A nanobody against a DUF1488 domain-containing protein

The starting design is a 124-residue nanobody that rests its CDR2 and CDR3 loops on a mostly helical face of a DUF1488 domain-containing protein. All structures and outcomes here are computational predictions, and none has been measured in an experiment.

Target: MNDEVRWRDDIASVIFPVRGHGAICAVHRGAFRTLIGAEPSPEDCLGHFRRFEAAFREAASAKIARKGISVGTSLHLTSRDVTRKLLEDHQIANGEES

Starting nanobody: QVQLQESGGGLVQAGGSLRLSCAASEHTVIILNMGWFRQAPGKEREFVAAINSLLRFTYYADSVKGRFTISRDNAKRTQYLQMSSLKPEDTAVYYCAALDVERQSDSGPPYAYWGQGTQVTVSS

Structure prediction before any mutation:
């Protein structure tokens, strides 16, 4: 069991530390609602995060770079951030179309 | 603007099967999350199933899990709801819908585009 990822009721979010950044990333239930397409329980949110963990972590790294987020500064990740990264990866896998 | 058109509804005996289709008109915009809802007379519209094409992820209401399967043919921009082991309580108007991933979602999944609905009637 990795203690890095957990649900926090007080902010209705899955949180995880961003490796090499010295801070946490929070993914609100609303992001999972959009990505899943239905109202998720906290367990649904955690399960979805764990199943697609690489996508969330890559999206967080991309957001830090894009926004110039300082080391040690925590951030939120939205469904838009995740979808943006997935679309980029989809385009690369299909031989890059822009 | 995305336009959604359902087809495939009808009358079927309990235990039977039916396949609904939902075609999208827009081919310059990828619709990432699509879903099916249903509404019986005098009841609130309820969630049935959803698909996220980029994650290749599907999600089902407990009442239909194991009996219904949502899928998508990206080349045709069409999603399908395969319904099996149908019960009279599945009788409803079925709607397909597409999420607007650009909207914030603080009170429910932001389904912004809806079809007109197709009637499914399951007789005993």
């Amino acid at each position: 069991m990795n203690d890095e990822v957990r649900w926090r009721d007080d902010i209705a979010s899955v949180i995880f530390p961003v490796r090499g950044h010295g801070a946490i990333c929070a993914v609100h239930r609303g992001a999972f609602r959009t990505l899943i397409g239905a109202e998720p329980s906290p367990e649904d949110c955690l399960g979805h995060f764990r199943r697609f963990e690489a996508a969330f972590r890559e999206a967080a790294s991309a957001k830090i770079a894009r926004k110039g987020i300082s080391v040690g500064t925590s951030l939120h990740l939205t469904s838009r951030d995740v979808t943006r990264k997935l679309l980029e990866d989809h385009q690369i896998a299909n031989g890059e179309e822009s | 603007q995305v336009q959604l058109q359902e087809s495939g509804g009808g009358l079927v005996q309990a235990g039977g099967s039916l396949r609904l289709s939902c075609a999208a008109s827009e081919h310059t915009v990828i619709i990432l999350n699509m879903g099916w809802f249903r509404q019986a007379p005098g009841k609130e519209r309820e969630f049935v199933a959803a698909i996220n094409s980029l994650l290749r992820f599907t999600y089902y209401a407990d009442s239909v899990k194991g009996r219904f399967t949502i899928s998508r043919d990206n080349a045709k921009r069409t999603q399908y709801l395969q319904m099996s082991s149908l019960k009279p309580e599945d009788t409803a108007v079925y709607y397909c819908a597409a999420l607007d991933v650009e909207r914030q979602s603080d009170s429910g999944p932001p389904y912004a585009y809806w079809g007109q609905g197709t009637q499914v009637t399951v007789s005993s």

Residues are numbered sequentially along each chain, not by an antibody scheme. In CDR2, the binder's L54, L55 and F57 cover a largely hydrophobic patch that includes the target's I36, H48, F52, L86 and L87, while Y59 hydrogen-bonds to target D44. CDR3 lies along the target's R33 to A38, with Y111 against G37, and its E102 forms a salt bridge with target R80. Every mutation below is in the binder, and each variant is compared with its parent, the best design up to that point.

The first variant combines V101→S, P109→W and Y111→S in CDR3, and is predicted to be strongly deleterious. In the parent, V101 touches target T34, P109 lies against R33, G37 and A38, and Y111 packs on G37 and hydrogen-bonds to its backbone. The variant has no reliable placement on the target, and the blame cannot be divided among the mutations.

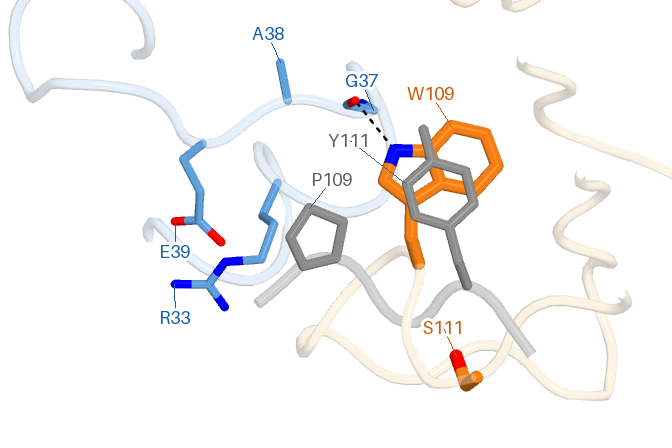
P109→W and Y111→S near target R33, G37 and A38, with old side chains in gray, new ones in orange and target residues in blue. Throughout, dashed lines are the polar contacts of just the one model drawn; the text counts only contacts that most of the models share.

With E102→L and Y111→Q, the modelled interface deteriorates sharply. Leucine cannot form a salt bridge with target R80, and glutamine has no ring to lay on G37. Either loss could matter, and again the docking is uncertain.

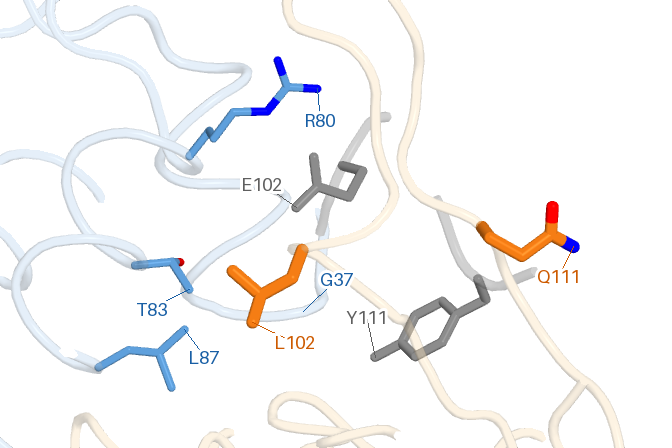
E102→L and Y111→Q near target G37 and R80, with the variant laid onto the parent's pose.

T28→K, in CDR1, is predicted to be strongly beneficial. Neither side chain holds a steady contact with the target, so local contacts do not explain the gain. Elsewhere, binder I30 and V101 reach target L87, and V101's backbone hydrogen-bonds to R80. Meanwhile S105 and P109 loosen from target R33 and the E102 salt bridge disappears, which suggests it is dispensable. This variant becomes the parent.

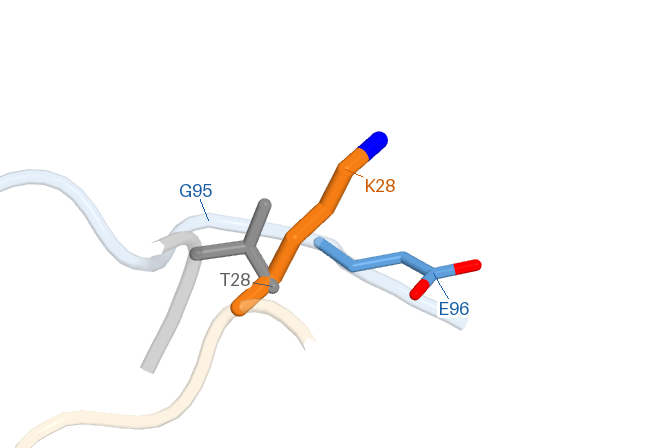
T28→K, with target G95 and E96.

L55→Q, in CDR2, is predicted to be neutral. Leucine packs against target L35, F52 and L86. Glutamine keeps the F52 and L86 contacts and trades L35 for a hydrogen bond to H48, apparently an even exchange. The parent stays.

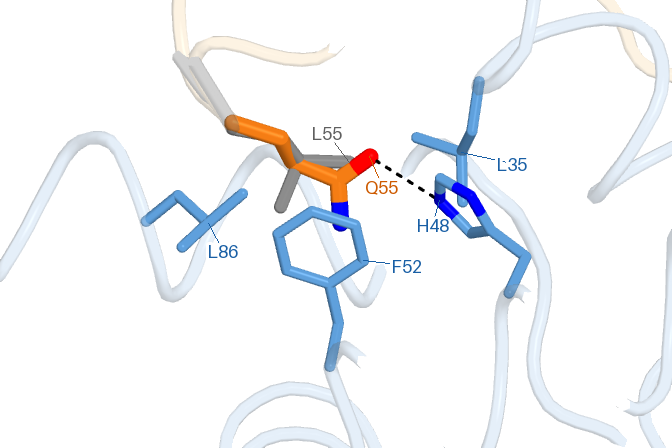
L55→Q among target L35, H48, F52 and L86.

Pairing L55→Q with S107→G in CDR3 leaves the modelled interaction about the same. Q55 bonds to target H48 as before, and position 107 only brushes target R33 as either serine or glycine, so its side chain seems to contribute little.

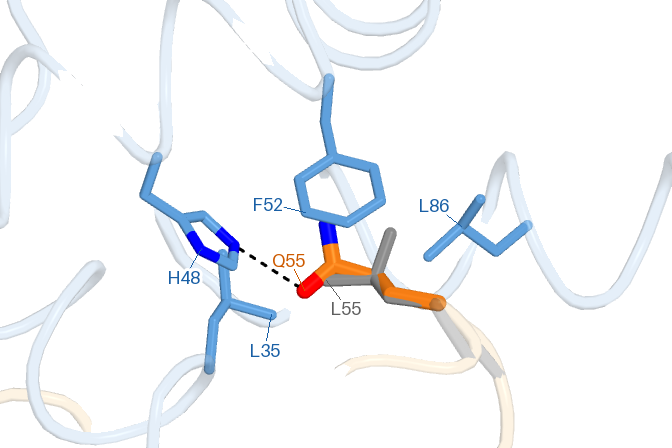
L55→Q in the paired variant, with target L35, H48, F52 and L86.

Y111→N on its own is predicted to destabilize the complex severely. No dependable pose remains. Glycine has no side chain, so target G37 offers exposed backbone that a tyrosine can both cover and hydrogen-bond to. Asparagine, like serine and glutamine earlier, is probably too small to do both, and this loss alone could account for the first two results.

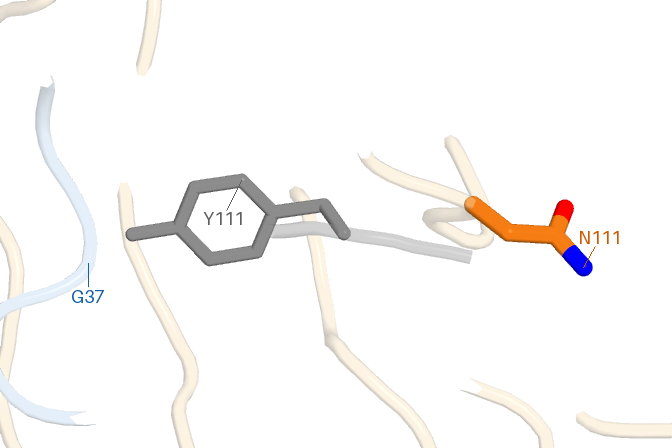
Y111→N beside target G37, with the variant laid onto the parent's pose.

With F57→I in CDR2 and P110→S in CDR3, the modelled interaction gets weaker. Isoleucine still touches target I36, H48 and F52, but misses R51, which the phenylalanine reached. Serine only grazes target R33, where proline packed on both R33 and G37. Both sites lose packing, so either may be responsible.

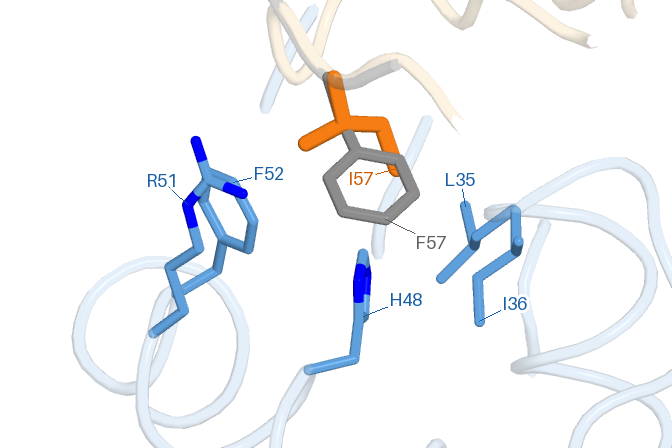
F57→I among target I36, H48, R51 and F52.

The CDR2 combination N52→W, L54→S and F57→W is predicted to be highly deleterious. W52 keeps a hydrogen bond to the backbone of target L35 and adds packing on L35, T83 and L86, but S54 gives up L87. W57 leaves I36, H48 and R51, and lies against F52, A55 and V82. The whole pose shifts, costing binder N33 its bond to target T34 and A50 its contact with G37. The tryptophans may be too bulky for the original fit.

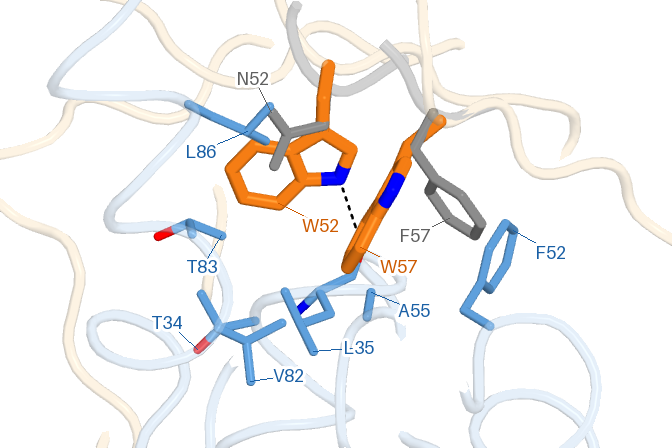
F57→W and N52→W near target L35, F52, A55, V82, T83 and L86, with the old binder laid onto the new pose.

F57→M, Y59→L and S107→G together are predicted to destabilize the complex. Methionine, like isoleucine, misses target R51. L59 retains I36 but loses A38 and, having no hydroxyl, the hydrogen bond to D44. Since G107 made no apparent difference earlier, the lost aromatic residues are the likelier cause.

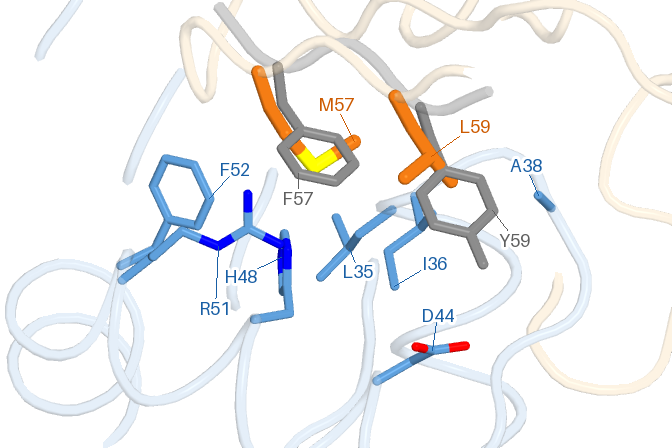
F57→M and Y59→L near target I36, A38, D44, H48, R51 and F52.

With L55→Q, F57→Y and P110→L, the modelled interface improves. Q55 bonds to target H48, and Y57 preserves the ring's contacts with I36, H48, R51 and F52. L110 extends proline's packing on R33 and G37 to A38, although binder V101 slips off L87. Q55 was neutral alone, so the gain may come from Y57, L110 or the combination. All three carry forward in the new parent.

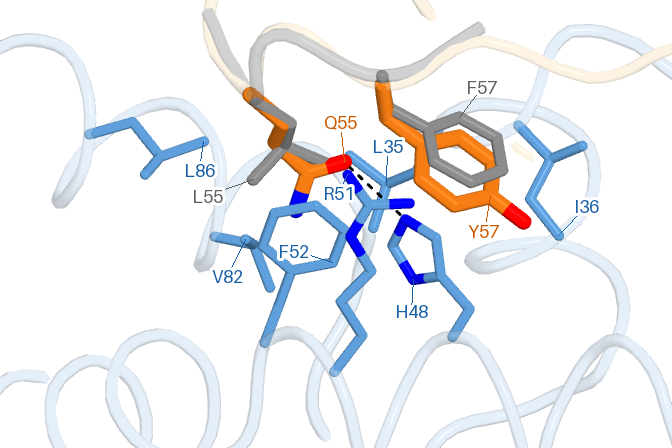
F57→Y and L55→Q with target I36, H48, R51, F52 and L86.

R103→Q, in CDR3, is predicted to be neutral. Both residues make only glancing contact with target R80, and removing a positive charge near that arginine brings no evident benefit.

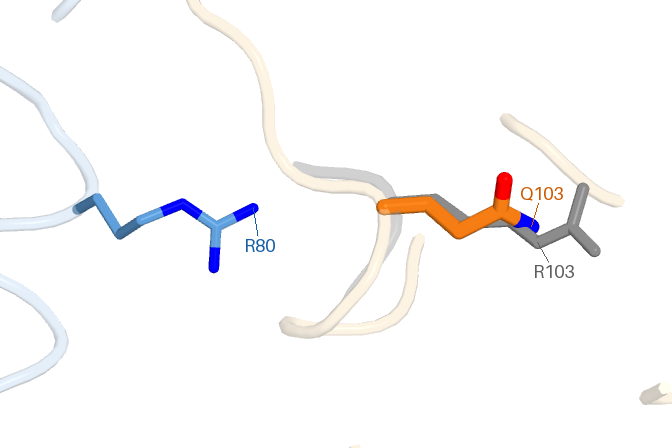
R103→Q beside target R80.

L32→F in CDR1 and G108→R in CDR3 leave the predicted stability of the complex essentially unchanged. F32 packs on target T83, which leucine only skimmed, while R108 loses glycine's backbone hydrogen bond to target R33. Other contacts reshuffle: binder Q104 gains T83, V101 moves from T83 to L87, and E102 loses its backbone bond to R80. The gains and losses appear to cancel.

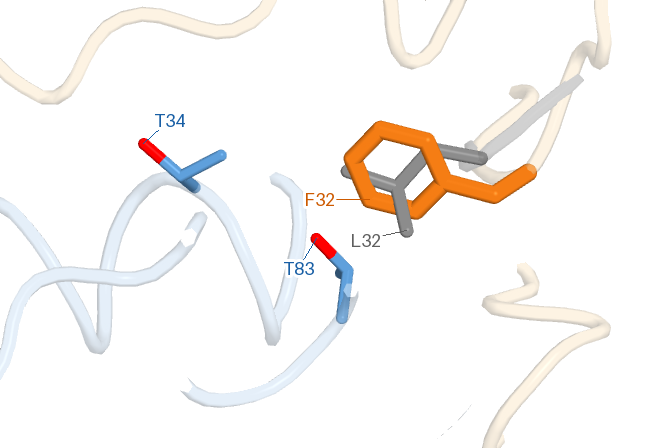
L32→F near target T34 and T83.

L54→V in CDR2 with G108→D is also predicted to be neutral. The shorter valine still reaches target L86 and L87. D108 forms a salt bridge with target R33, but the backbone bonds to that arginine from binder positions 108 and 106 are lost, so the charge pair may merely replace them.

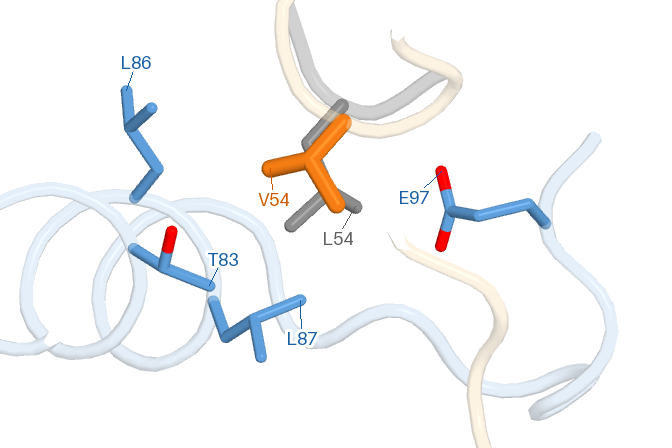
L54→V near target T83, L86 and L87.

With V29→G in CDR1 and S53→L in CDR2, the modelled interaction gets stronger. Neither position has a persistent target contact before or after, so contacts offer no explanation. An effect on loop shape is possible, but neither mutation is tested alone. Both join the parent.

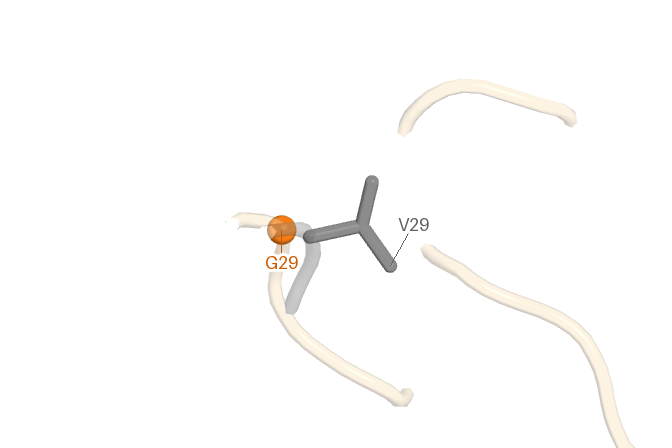
V29→G, with no target residue close enough to be drawn.

R56→S, in CDR2, has a neutral predicted effect. Arginine only brushes target R51 and serine has no lasting contact, so there seems little to lose.

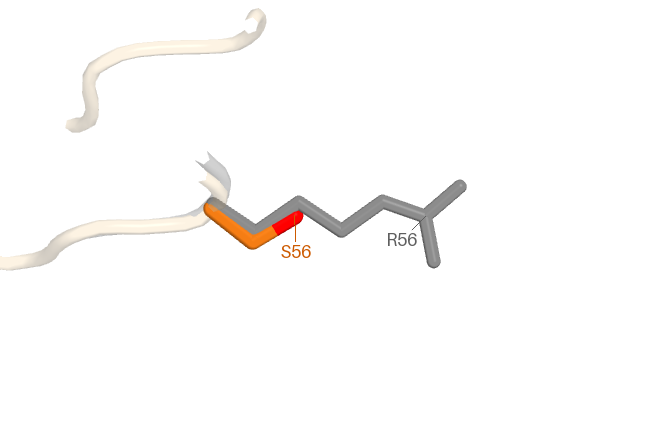
R56→S, with no target residue near enough to be shown.

Y57→Q is predicted to be deleterious. Glutamine gains a hydrogen bond to target R51 and still packs on R51 and F52, but lets go of I36 and H48. Binder Y59 also loses packing on D44, and V101 on T83. Broad coverage by a ring seems to be worth more here than a hydrogen bond.

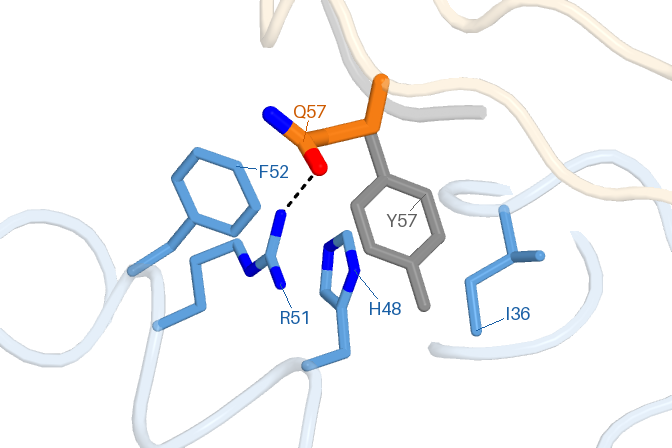
Y57→Q among target I36, H48, R51 and F52.

G108→L leaves the modelled interaction much as it was. Leucine keeps the backbone hydrogen bond to target R33, which needs no particular side chain, though binder D106 loses its own bond to that residue.

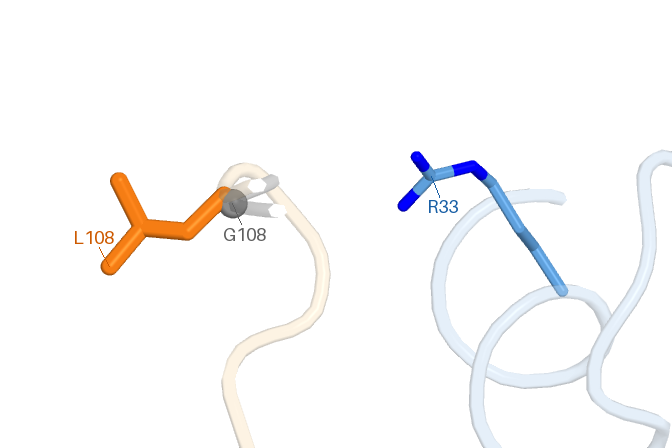
G108→L beside target R33.

With N33→R in CDR1 and P109→D in CDR3, the modelled interface deteriorates. The binder's new arginine keeps the hydrogen bond to the backbone of target T34 and adds packing on G37, while D109 loses proline's faint contact with target R33. These small changes do not clearly explain the result. Arginine may crowd the site, or CDR3 may miss the proline's rigidity.

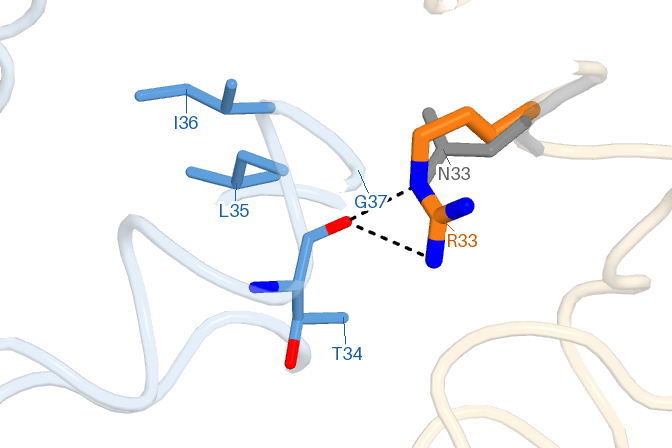
N33→R near target T34, L35, I36 and G37.

The best design overall carries T28→K, V29→G, S53→L, L55→Q, F57→Y and P110→L. Its interface is modelled with confidence, and it is predicted to bind far better than the start.

Final nanobody: QVQLQESGGGLVQAGGSLRLSCAASEHKGIILNMGWFRQAPGKEREFVAAINLLQRYTYYADSVKGRFTISRDNAKRTQYLQMSSLKPEDTAVYYCAALDVERQSDSGPLYAYWGQGTQVTVSS

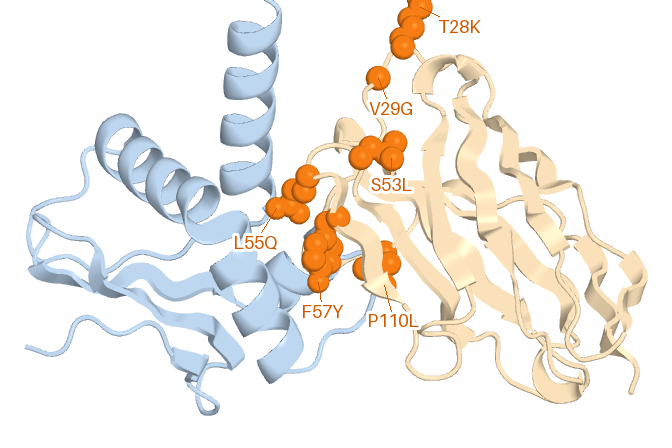
The whole final complex, with the target in pale blue, the binder in pale orange and side chains that differ from the start as orange spheres.

For this target, the predictions favor a binder that covers the exposed backbone from T34 to G37 and the hydrophobic patch beside it. The clearest preferences are tyrosine at binder position 111, against target G37, and phenylalanine or tyrosine at 57, spanning I36, H48, R51 and F52. Supporting them are Y59, bonded to target D44, leucine or valine at 54 against L87, leucine or glutamine at 55 against F52 and L86, and leucine at 110 over R33, G37 and A38. The binder's N33 and N52 hydrogen-bond to the backbone of target T34 and L35. Its Q104 and D106, never varied, form a polar network with T34 and S79 in the final model.

Binder positions 56, 103, 107 and 108 tolerate the substitutions tried, and a salt bridge to target R33 or R80 does not appear necessary. The predictions also favor keeping K28 and the G29 and L53 pair, although none steadily touches the target. They argue against smaller polar residues at 111 and against giving up the ring at 57. Less certainly, since these changes come only in combinations, they argue against tryptophans at 52 and 57, leucine at 59, serine at 110, arginine at 33 and replacing P109.